The surface the binder covers on this target, a HAD family hydrolase from Clostridiaceae, is mixed. Helical faces supply tyrosine, histidine and charged side chains, a short stretch of strand adds a methionine and a glutamine, and the loops between them contribute both greasy and polar groups. The binder is a 78-residue helical miniprotein. All structures and binding effects described here are computed estimates, and none has been tested in the laboratory.

Target sequence: MDGTLNQTERYAVEAFHKVFDDMGIHGVTDQQIIDQFGAISKDVLTLFLGKTPTEEQYQFYRNKLCEDELMLQYGAPYPGVPEMLDRLHQAGYTIAVCSNASLHHIEHVSHAIGITEKIDLMQPRIQSNPKSVSLKYLLDQEQPDWACMVGDRIFDLEAAKANHIPFVGCLYGFGPNELSKADIVVEHASEITQAIEQLQQ

Starting binder sequence: MSRVERLAERLTPERKRELKRRLRRYVEADRRVAEHAQAGGPGDTAINRAFFKAHSDAVALLPEDLYIDEEDLEEFAQ

Backbone model:
């Protein structure tokens, strides 16, 4: 979702800087923040705080981090994403979002960027498990004839490898240097449909 | 003001009680999905349907203009 379909960086980096400044956490770069996109929220705070936060620190962080409100206002799909999803459906594919986020977050983001109606299945994080577990659960439930994973981070690549499906790496996302083991890479979302069709051949 | 406090202000006492009931069902359904996935068996349609239904039922009572995250929902359910 984030970094593959939604341009999270348009708003989230500033939100994190503001809350870290309020908490006296200094010297955090934009890239350090971007590297944590998709990580568990308490783990992100622990990393930059340098220790396990108290419950009061964590609740302050959660309540002052305005990322979600900014997402509703500034969230946008990457160029070509809605049309790419339509082309995948026209080609007969089922589209599933497999995310480390909660189901509520997946639905909220997809609504904010206008793609909810283009997603057939949503697989949220299963508690604290890695994305590979969520992907396995989805594949076991759906029993597809063929599947591939599309993503921009190492977590997406690792989930695909663990489940023995091909991976399309999105270089336009957050982890372009993480994708050297991808089966195909794309520089624009408009290339995804063709890349998937090539892999299925 | 916390997101949970803002949510509570938007609801009548009756709607608060109903939302808590629906969220408790959602939290239980989420736990059952996690237990099933940990056991390593194939997907179970009944477990999945219960999870998605409980989520949909709870979300139907939320204000459309107030973002509430997963931890907020779990806190409100208590």
């Amino acid at each position: 979702m984030d970094g593959t379909l939604n341009q999270t960086e348009r708003y989230a980096v500033e939100a994190f800087h503001k809350v870290f400044d309020d908490m006296g956490i200094h010297g955090v770069t934009d890239q350090q923040i971007i590297d944590q996109f998709g990580a568990i929220s308490k783990d992100v705070l622990t990393l930059f705080l340098g220790k396990t936060p108290t419950e009061e620190q964590y609740q302050f962080y959660r309540n002052k981090l305005c990322e979600d409100e900014l997402m509703l206002q500034y969230g946008a799909p990457y160029p070509g994403v809605p049309e790419m999803l339509d082309r995948l459906h026209q080609a007969g594919y089922t589209i599933a979002v497999c995310s480390n986020a909660s189901l509520h977050h997946i639905e909220h983001v997809s609504h904010a960027i206008g793609i909810t109606e283009k997603i057939d299945l949503m697989q949220p994080r299963i508690q604290s498990n890695p994305k590979s577990v969520s992907l396995k659960y989805l594949l076991d439930q759906e029993q597809p004839d063929w599947a591939c994973m599309v993503g921009d981070r190492i977590f997406d690549l690792e989930a695909a490898k663990a489940n023995h499906i091909p991976f399309v790496g999105c270089l336009y996302g957050f982890g372009p240097n993480e994708l050297s083991k991808a089966d195909i890479v794309v520089e624009h979302a408009s290339e995804i449909t063709q890349a998937i069709e090539q892999l299925q051949q | 003001m916390s997101r949970v406090e803002r949510l509570a202000e938007r609801l009548t006492p009756e709607r608060k009680r109903e939302l808590k009931r629906r969220l408790r069902r959602y939290v239980e359904a989420d736990r059952r999905v996690a237990e099933h996935a940990q056991a390593g068996g194939p997907g179970d349609t009944a477990i999945n349907r219960a999870f998605f239904k409980a989520h949909s039922d709870a979300v139907a009572l939320l204000p459309e203009d107030l973002y509430i995250d997963e931890e907020d929902l779990e806190e409100f359910a208590q």

In the starting model, binder helix 2 places Val33, Ala34, His36 and Ala37 near target Ile126, Gln127 and Tyr137. Helix 3 follows, with Asn48 hydrogen-bonding to target Tyr137 and Gln141, and with Phe51, Phe52 and His55 gathered around target Leu103. The loop after helix 3 and the start of helix 4 form an acidic patch, in which binder Asp69, Glu71 and Asp72 all make salt bridges with target Arg62. Binder Arg3, on helix 1, reaches the same region and pairs with target Asp68.

The first variant combines Gly40 to Tyr, in the loop after helix 2, with Glu70 to Leu, at the start of helix 4. It ranks about level with the parent sequence, which stays in place. Tyr40 makes no more than the marginal contact with target Lys136 that Gly40 made. Leu70 gives up the contact of Glu70 with target Ser102, and neighboring Glu71 loses its hydrogen bond to target Tyr58. In exchange, Glu71 forms a salt bridge with target Arg125, and Asp69 hydrogen-bonds to Ser102. These gains and losses plausibly offset each other.

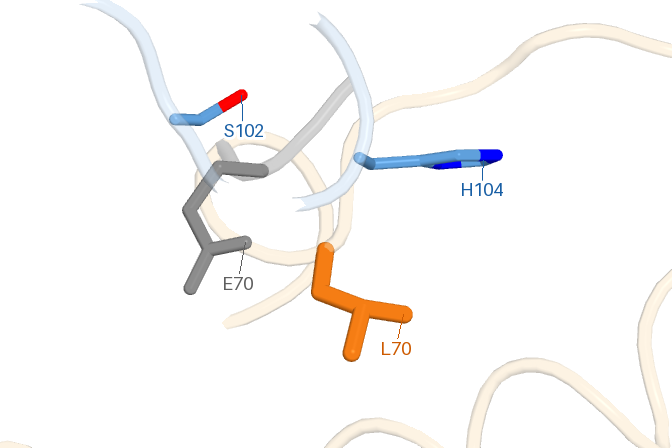
Glu70 to Leu on the binder, with the old side chain in gray, the new one in orange and target residues Ser102 and His104 in blue. Here and below, any dashes link polar atoms that lie close in one sampled model; a bond that most other predictions lack is treated as absent in the text.

The next variant carries Ala34 to Phe on helix 2 and Asn48 to Tyr on helix 3. It is predicted to bind worse than the parent sequence and is set aside. Ala34 is a small residue resting against target Gln127, while Asn48 hydrogen-bonds to target Tyr137 and Gln141. Neither replacement has a reliable modeled position, so its new contacts cannot be read. Both substitutions add a bulky ring, and a likely reason is that the closely fitted surface has little room for them. The pair does not show which one matters more.

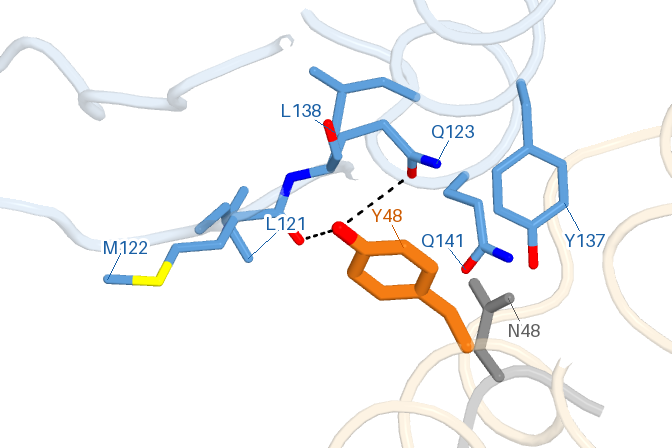
Asn48 to Tyr on the binder, beside target residues Tyr137, Gln141 and Gln123.

Ala37 to Val on helix 2 is then paired with Ile68 to Val in the loop before helix 4. Predicted binding is far stronger, and this variant becomes the parent sequence. Val37 touches the same target residues as Ala37 did, Ile126 and Tyr137, and Val68 keeps the backbone hydrogen bond to target His104. Elsewhere, binder His55 gains hydrogen bonds to target His104 and Glu107, and Pro42 comes to rest against target Asp140, although His36 loses its contact with Tyr137. Valine's extra bulk over alanine may fill the greasy spot at Ile126 better, but the two substitutions are not separated.

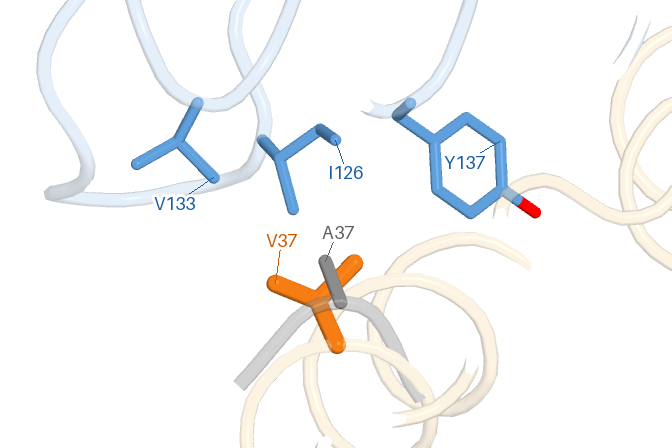
Ala37 to Val on the binder, facing target residues Ile126, Val133 and Tyr137.

Tyr67 to Phe, in the loop before helix 4, comes with Leu73 to Tyr on helix 4. This variant ranks far lower than the parent sequence and is not kept. Phe67 still sits against target Asp68 and His108 but no longer touches target Leu72. Tyr73 exchanges the greasy contact of Leu73 with target His104 for a hydrogen bond to the same residue. Meanwhile, binder His55 loses its hydrogen bonds to target His104 and Glu107. The added polar group at position 73 may disturb that neighboring network, though either substitution could be responsible.

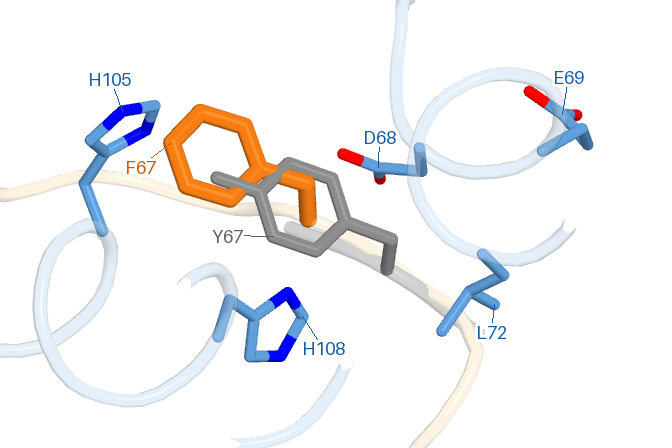
Tyr67 to Phe on the binder, near target residues Asp68, Leu72 and His108.

Pro42 to Ile, in the loop between helices 2 and 3, is joined by His55 to Arg on helix 3. The outcome is much worse predicted binding, so the parent sequence stands. Pro42 had been resting against target Asp140, and His55 had been in contact with target Leu103, His104 and Glu107, with hydrogen bonds to the last two. The model cannot place either new side chain dependably. Arginine is longer than histidine and may not fit the same pocket, even with the acidic Glu107 nearby.

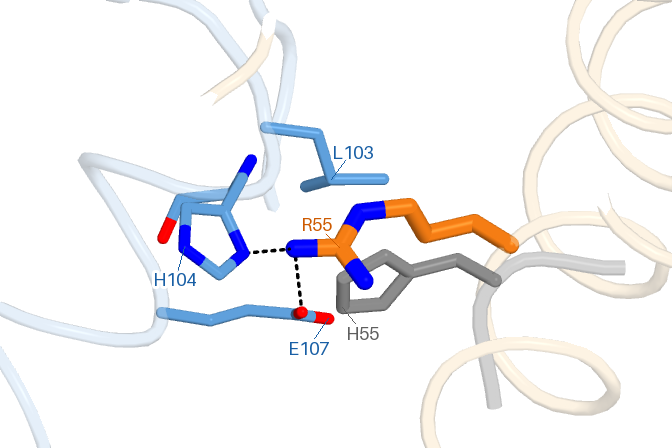
His55 to Arg on the binder, among target residues Leu103, His104 and Glu107.

Phe51 to Ile on helix 3 is tested with Glu70 to Gln on helix 4. Together they are predicted to bind better than the parent sequence, and both are carried forward. Ile51 retains only a light touch on target Leu103 and leaves target Pro124, which Phe51 had covered. Gln70 holds the contact with target Ser102 without the negative charge. The binder also gains contacts farther away: His36 meets target Tyr137 again, the backbone of Asp44 hydrogen-bonds to Tyr137, and Thr45 reaches target Gln141. A slimmer residue at position 51 may let the helices settle closer, but this remains a guess.

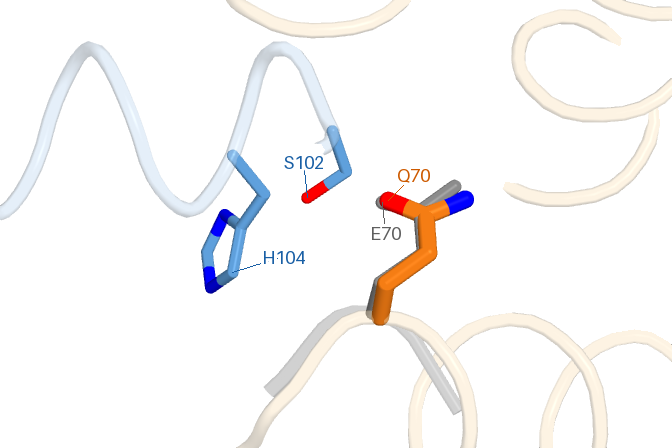
Glu70 to Gln on the binder, beside target residues Ser102 and His104.

Leu62 to Trp and Asp69 to Glu both fall in the loop between helices 3 and 4. This variant is predicted to bind far worse, and the parent sequence is unchanged. Leu62 had made only a slight contact with target His104, and Trp62 makes no lasting one. Asp69 had formed a salt bridge with target Arg62, which Glu69 does not preserve despite carrying the same charge. Tyr67 picks up a contact and a hydrogen bond with target His105, evidently without making up the difference. Side-chain length seems to matter at position 69, although the bulky tryptophan may share the blame.

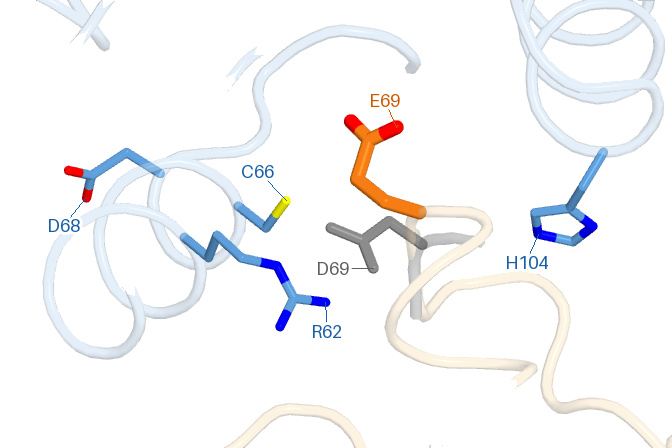
Asp69 to Glu on the binder, near target residues Arg62, Asp68 and His104.

Gln70 to Leu and Glu71 to Leu are neighboring substitutions on helix 4. Predicted binding is far weaker with both in place, and neither is retained. Leu70 loses contact with target Ser102. Leu71 loses more: a salt bridge with target Arg62 and a hydrogen bond to target Tyr58. Leucine has neither the charge nor the polar group to replace these, which probably accounts for much of the drop. An earlier Leu70 was close to neutral beside an intact Glu71, but that was in a different parent sequence.

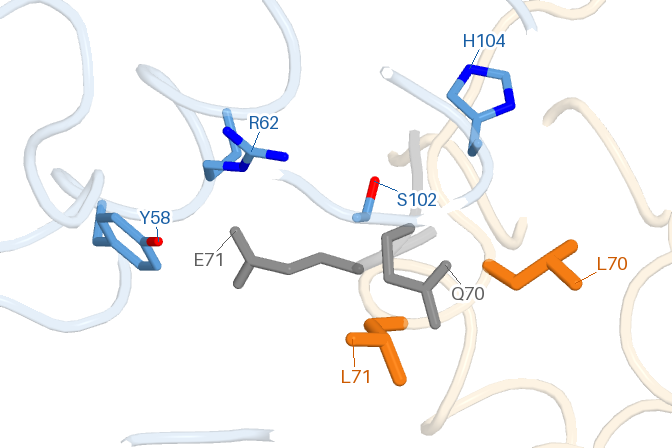
Gln70 to Leu and Glu71 to Leu on the binder, facing target residues Tyr58, Arg62 and Ser102.

At the start of helix 3, Thr45 to Asn is combined with Ile47 to Tyr. The pair ranks higher than the parent sequence and replaces it. Asn45 keeps the contact of Thr45 with target Gln141 and adds a hydrogen bond to it. Tyr47, like Ile47, only grazes target Tyr137, and binder Asn48 gives up its own contact with that tyrosine. The amide of asparagine suits the amide of glutamine, so the new hydrogen bond is a reasonable explanation, while any contribution from Tyr47 is not visible in the contacts.

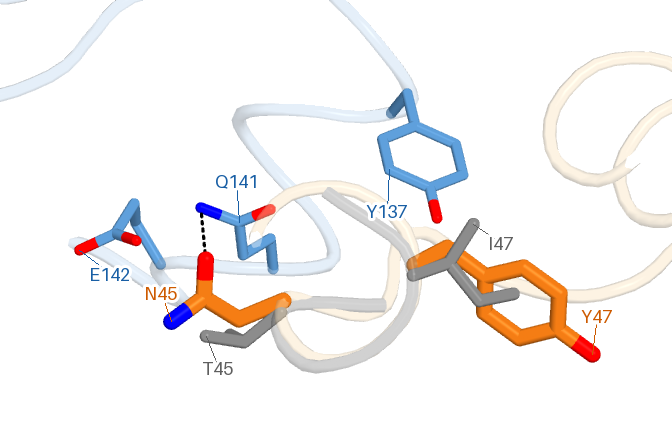
Thr45 to Asn and Ile47 to Tyr on the binder, with target residues Tyr137, Gln141 and Glu142.

Ile51 to Phe, which restores the original residue, is paired with Phe52 to Tyr, also on helix 3. The result ranks far lower than the parent sequence and is dropped. Locally, little seems to be missing: Phe51 covers target Leu103 and Pro124 again, and Tyr52 stays against Leu103 and hydrogen-bonds to the backbone of target Met122. On helix 2, however, Val33 loses target Ile126 and His36 loses target Tyr137, and in the next loop Pro42 loses target Asp140. The added bulk and polarity may shift the binder slightly, but the contacts do not fully explain so large a fall.

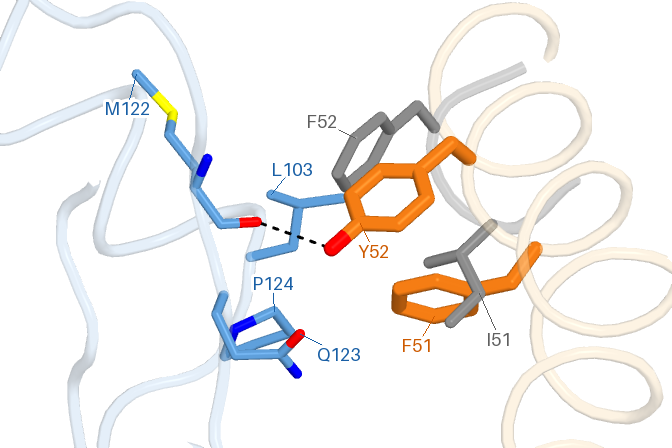
Ile51 to Phe and Phe52 to Tyr on the binder, around target residues Leu103, Met122 and Pro124.

Val59 to Ala, on helix 3, accompanies Gln70 to Val, on helix 4. This variant is predicted to bind far worse, leaving the parent sequence as it was. Val59 had made a faint contact with target His104, which the smaller Ala59 loses, and Val70 no longer meets target Ser102. Binder His55 also loses its hydrogen bond to His104. Arg3 gains a salt bridge with target Asp68, but this does not rescue the ranking. Valine cannot offer Ser102 the polar partner that glutamine can, which may be part of the cause.

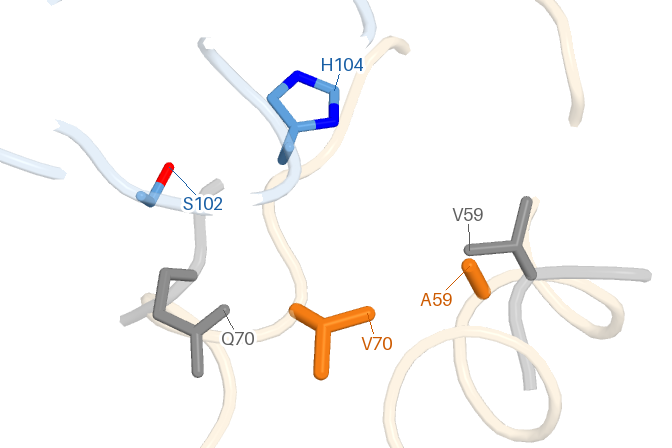
Gln70 to Val and Val59 to Ala on the binder, near target residues Ser102 and His104.

His55 to Tyr on helix 3 is combined with Tyr67 to Arg in the loop before helix 4. Predicted binding is much weaker, and the parent sequence is kept. Tyr55 reproduces the contacts of His55 with target Leu103, His104 and Glu107, including the hydrogen bond to His104. Arg67 does not reproduce those of Tyr67: it leaves target Asp68 and His108 and lies against target Glu69 and Leu72 instead. Loss of the aromatic ring at position 67 is therefore the more visible change, though the pairing leaves this unproven.

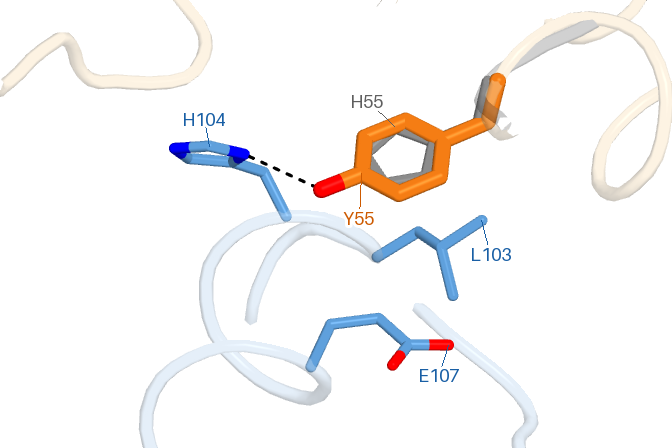
His55 to Tyr on the binder, among target residues Leu103, His104 and Glu107.

Arg3 to Val, on helix 1, is joined by Ile51 to Tyr, on helix 3. The variant is predicted to bind far worse and goes no further. Arg3 hydrogen-bonds through its side chain to the backbone of target Arg62, even though the two positive charges lie close together. Ile51 makes only light contact with target Leu103. Neither new residue is placed reliably in the model. Valine cannot form the side-chain hydrogen bond of arginine, and tyrosine is much larger than isoleucine, so either could contribute.

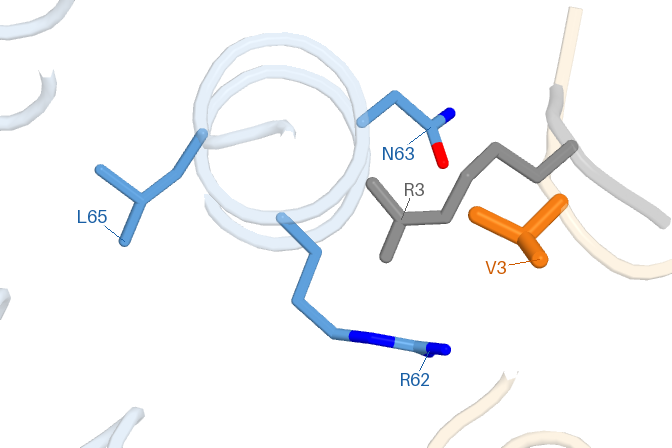
Arg3 to Val on the binder, near target residues Arg62, Asn63 and Leu65.

Asn45 to Thr, a return to the original residue on helix 3, is paired with Gln70 to Asp on helix 4. This variant ranks lower than the parent sequence, which remains. Thr45 still touches target Gln141 but loses the hydrogen bond that Asn45 made. Asp70 forms a hydrogen bond to target Ser102, so that contact is altered rather than lost. His36 also separates from target Tyr137. The missing hydrogen bond at Gln141 is the plainest local loss, but the effect of Asp70 cannot be isolated.

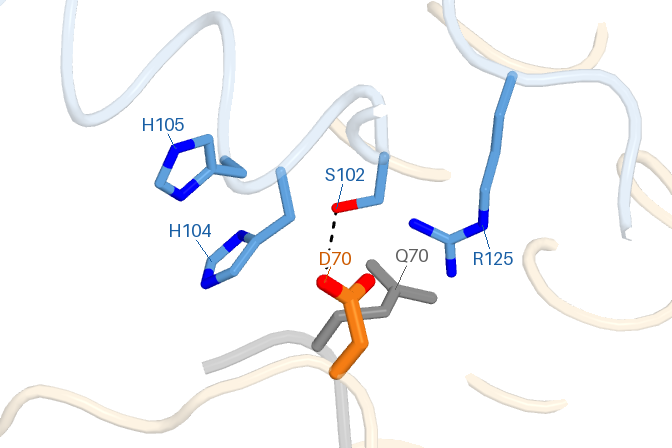
Gln70 to Asp on the binder, around target residues Ser102, His104 and Arg125.

Asp44 to Phe, in the loop before helix 3, comes with Asp72 to His on helix 4. Predicted binding is far weaker, and the parent sequence is retained. The backbone of Asp44 had hydrogen-bonded to target Tyr137, whereas Phe44 merely skims Tyr137 and Gln141. Asp72 had formed a salt bridge with target Arg62, and His72 hydrogen-bonds to target Asn63 instead. Arg3 also loses its contacts with Arg62. Giving up a negative charge opposite an arginine is a likely cost, but the two substitutions act together here.

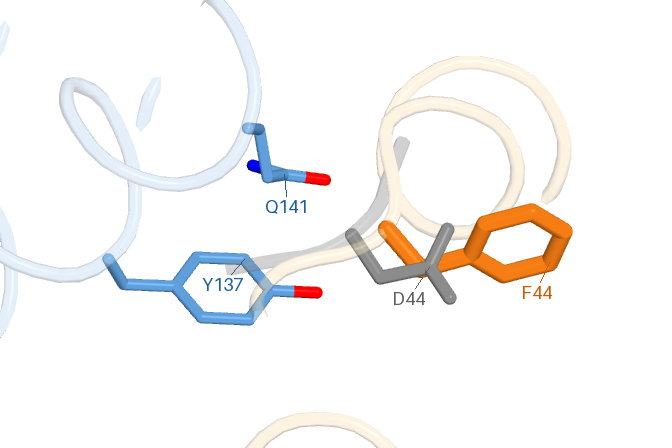
Asp44 to Phe on the binder, beside target residues Tyr137 and Gln141.

The best design overall is the parent sequence left standing after these comparisons. It carries Ala37 to Val, Thr45 to Asn, Ile47 to Tyr, Phe51 to Ile, Ile68 to Val and Glu70 to Gln, and is predicted to bind far better than the starting binder.

Final binder sequence: MSRVERLAERLTPERKRELKRRLRRYVEADRRVAEHVQAGGPGDNAYNRAIFKAHSDAVALLPEDLYVDQEDLEEFAQ

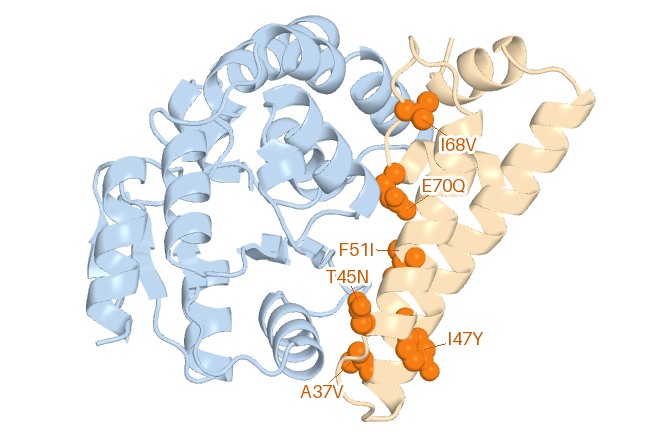
The complete final complex, with the target in pale blue, the binder in pale orange and the side chains that differ from the starting binder as orange spheres.

Taken together, the predictions favor a binder that matches each part of this surface with its own chemistry. Around target Arg62, they favor acidic side chains at positions 69, 71 and 72. Every variant that changes one of these ranks far lower, and even glutamate for aspartate at 69 loses the salt bridge, though a second substitution is always present. Arg3 appears useful nearby for its hydrogen bond to the target backbone.

Against target Ile126 and Tyr137, a compact greasy residue such as Val37 is favored. At target Gln141, asparagine at position 45 offers a hydrogen bond that threonine does not. Around target Leu103 and His104, the predictions favor Phe52, His55 and Leu73 as they are, with a slim isoleucine at 51. Tyr67 is best left aromatic and with its hydroxyl, since neither phenylalanine nor arginine holds up there in the combinations tried. At position 70, facing target Ser102, glutamine has the best record; leucine, valine and aspartate bring no gain in any pairing.

What to avoid, on this evidence, is extra bulk at positions 34, 48 and 51, greasy replacements for the acidic residues facing Arg62, and any assumption that a new contact will pay for a lost one. Several variants gain hydrogen bonds and still rank far lower. Because the substitutions are tried in pairs, these preferences are best treated as starting points for single-substitution tests.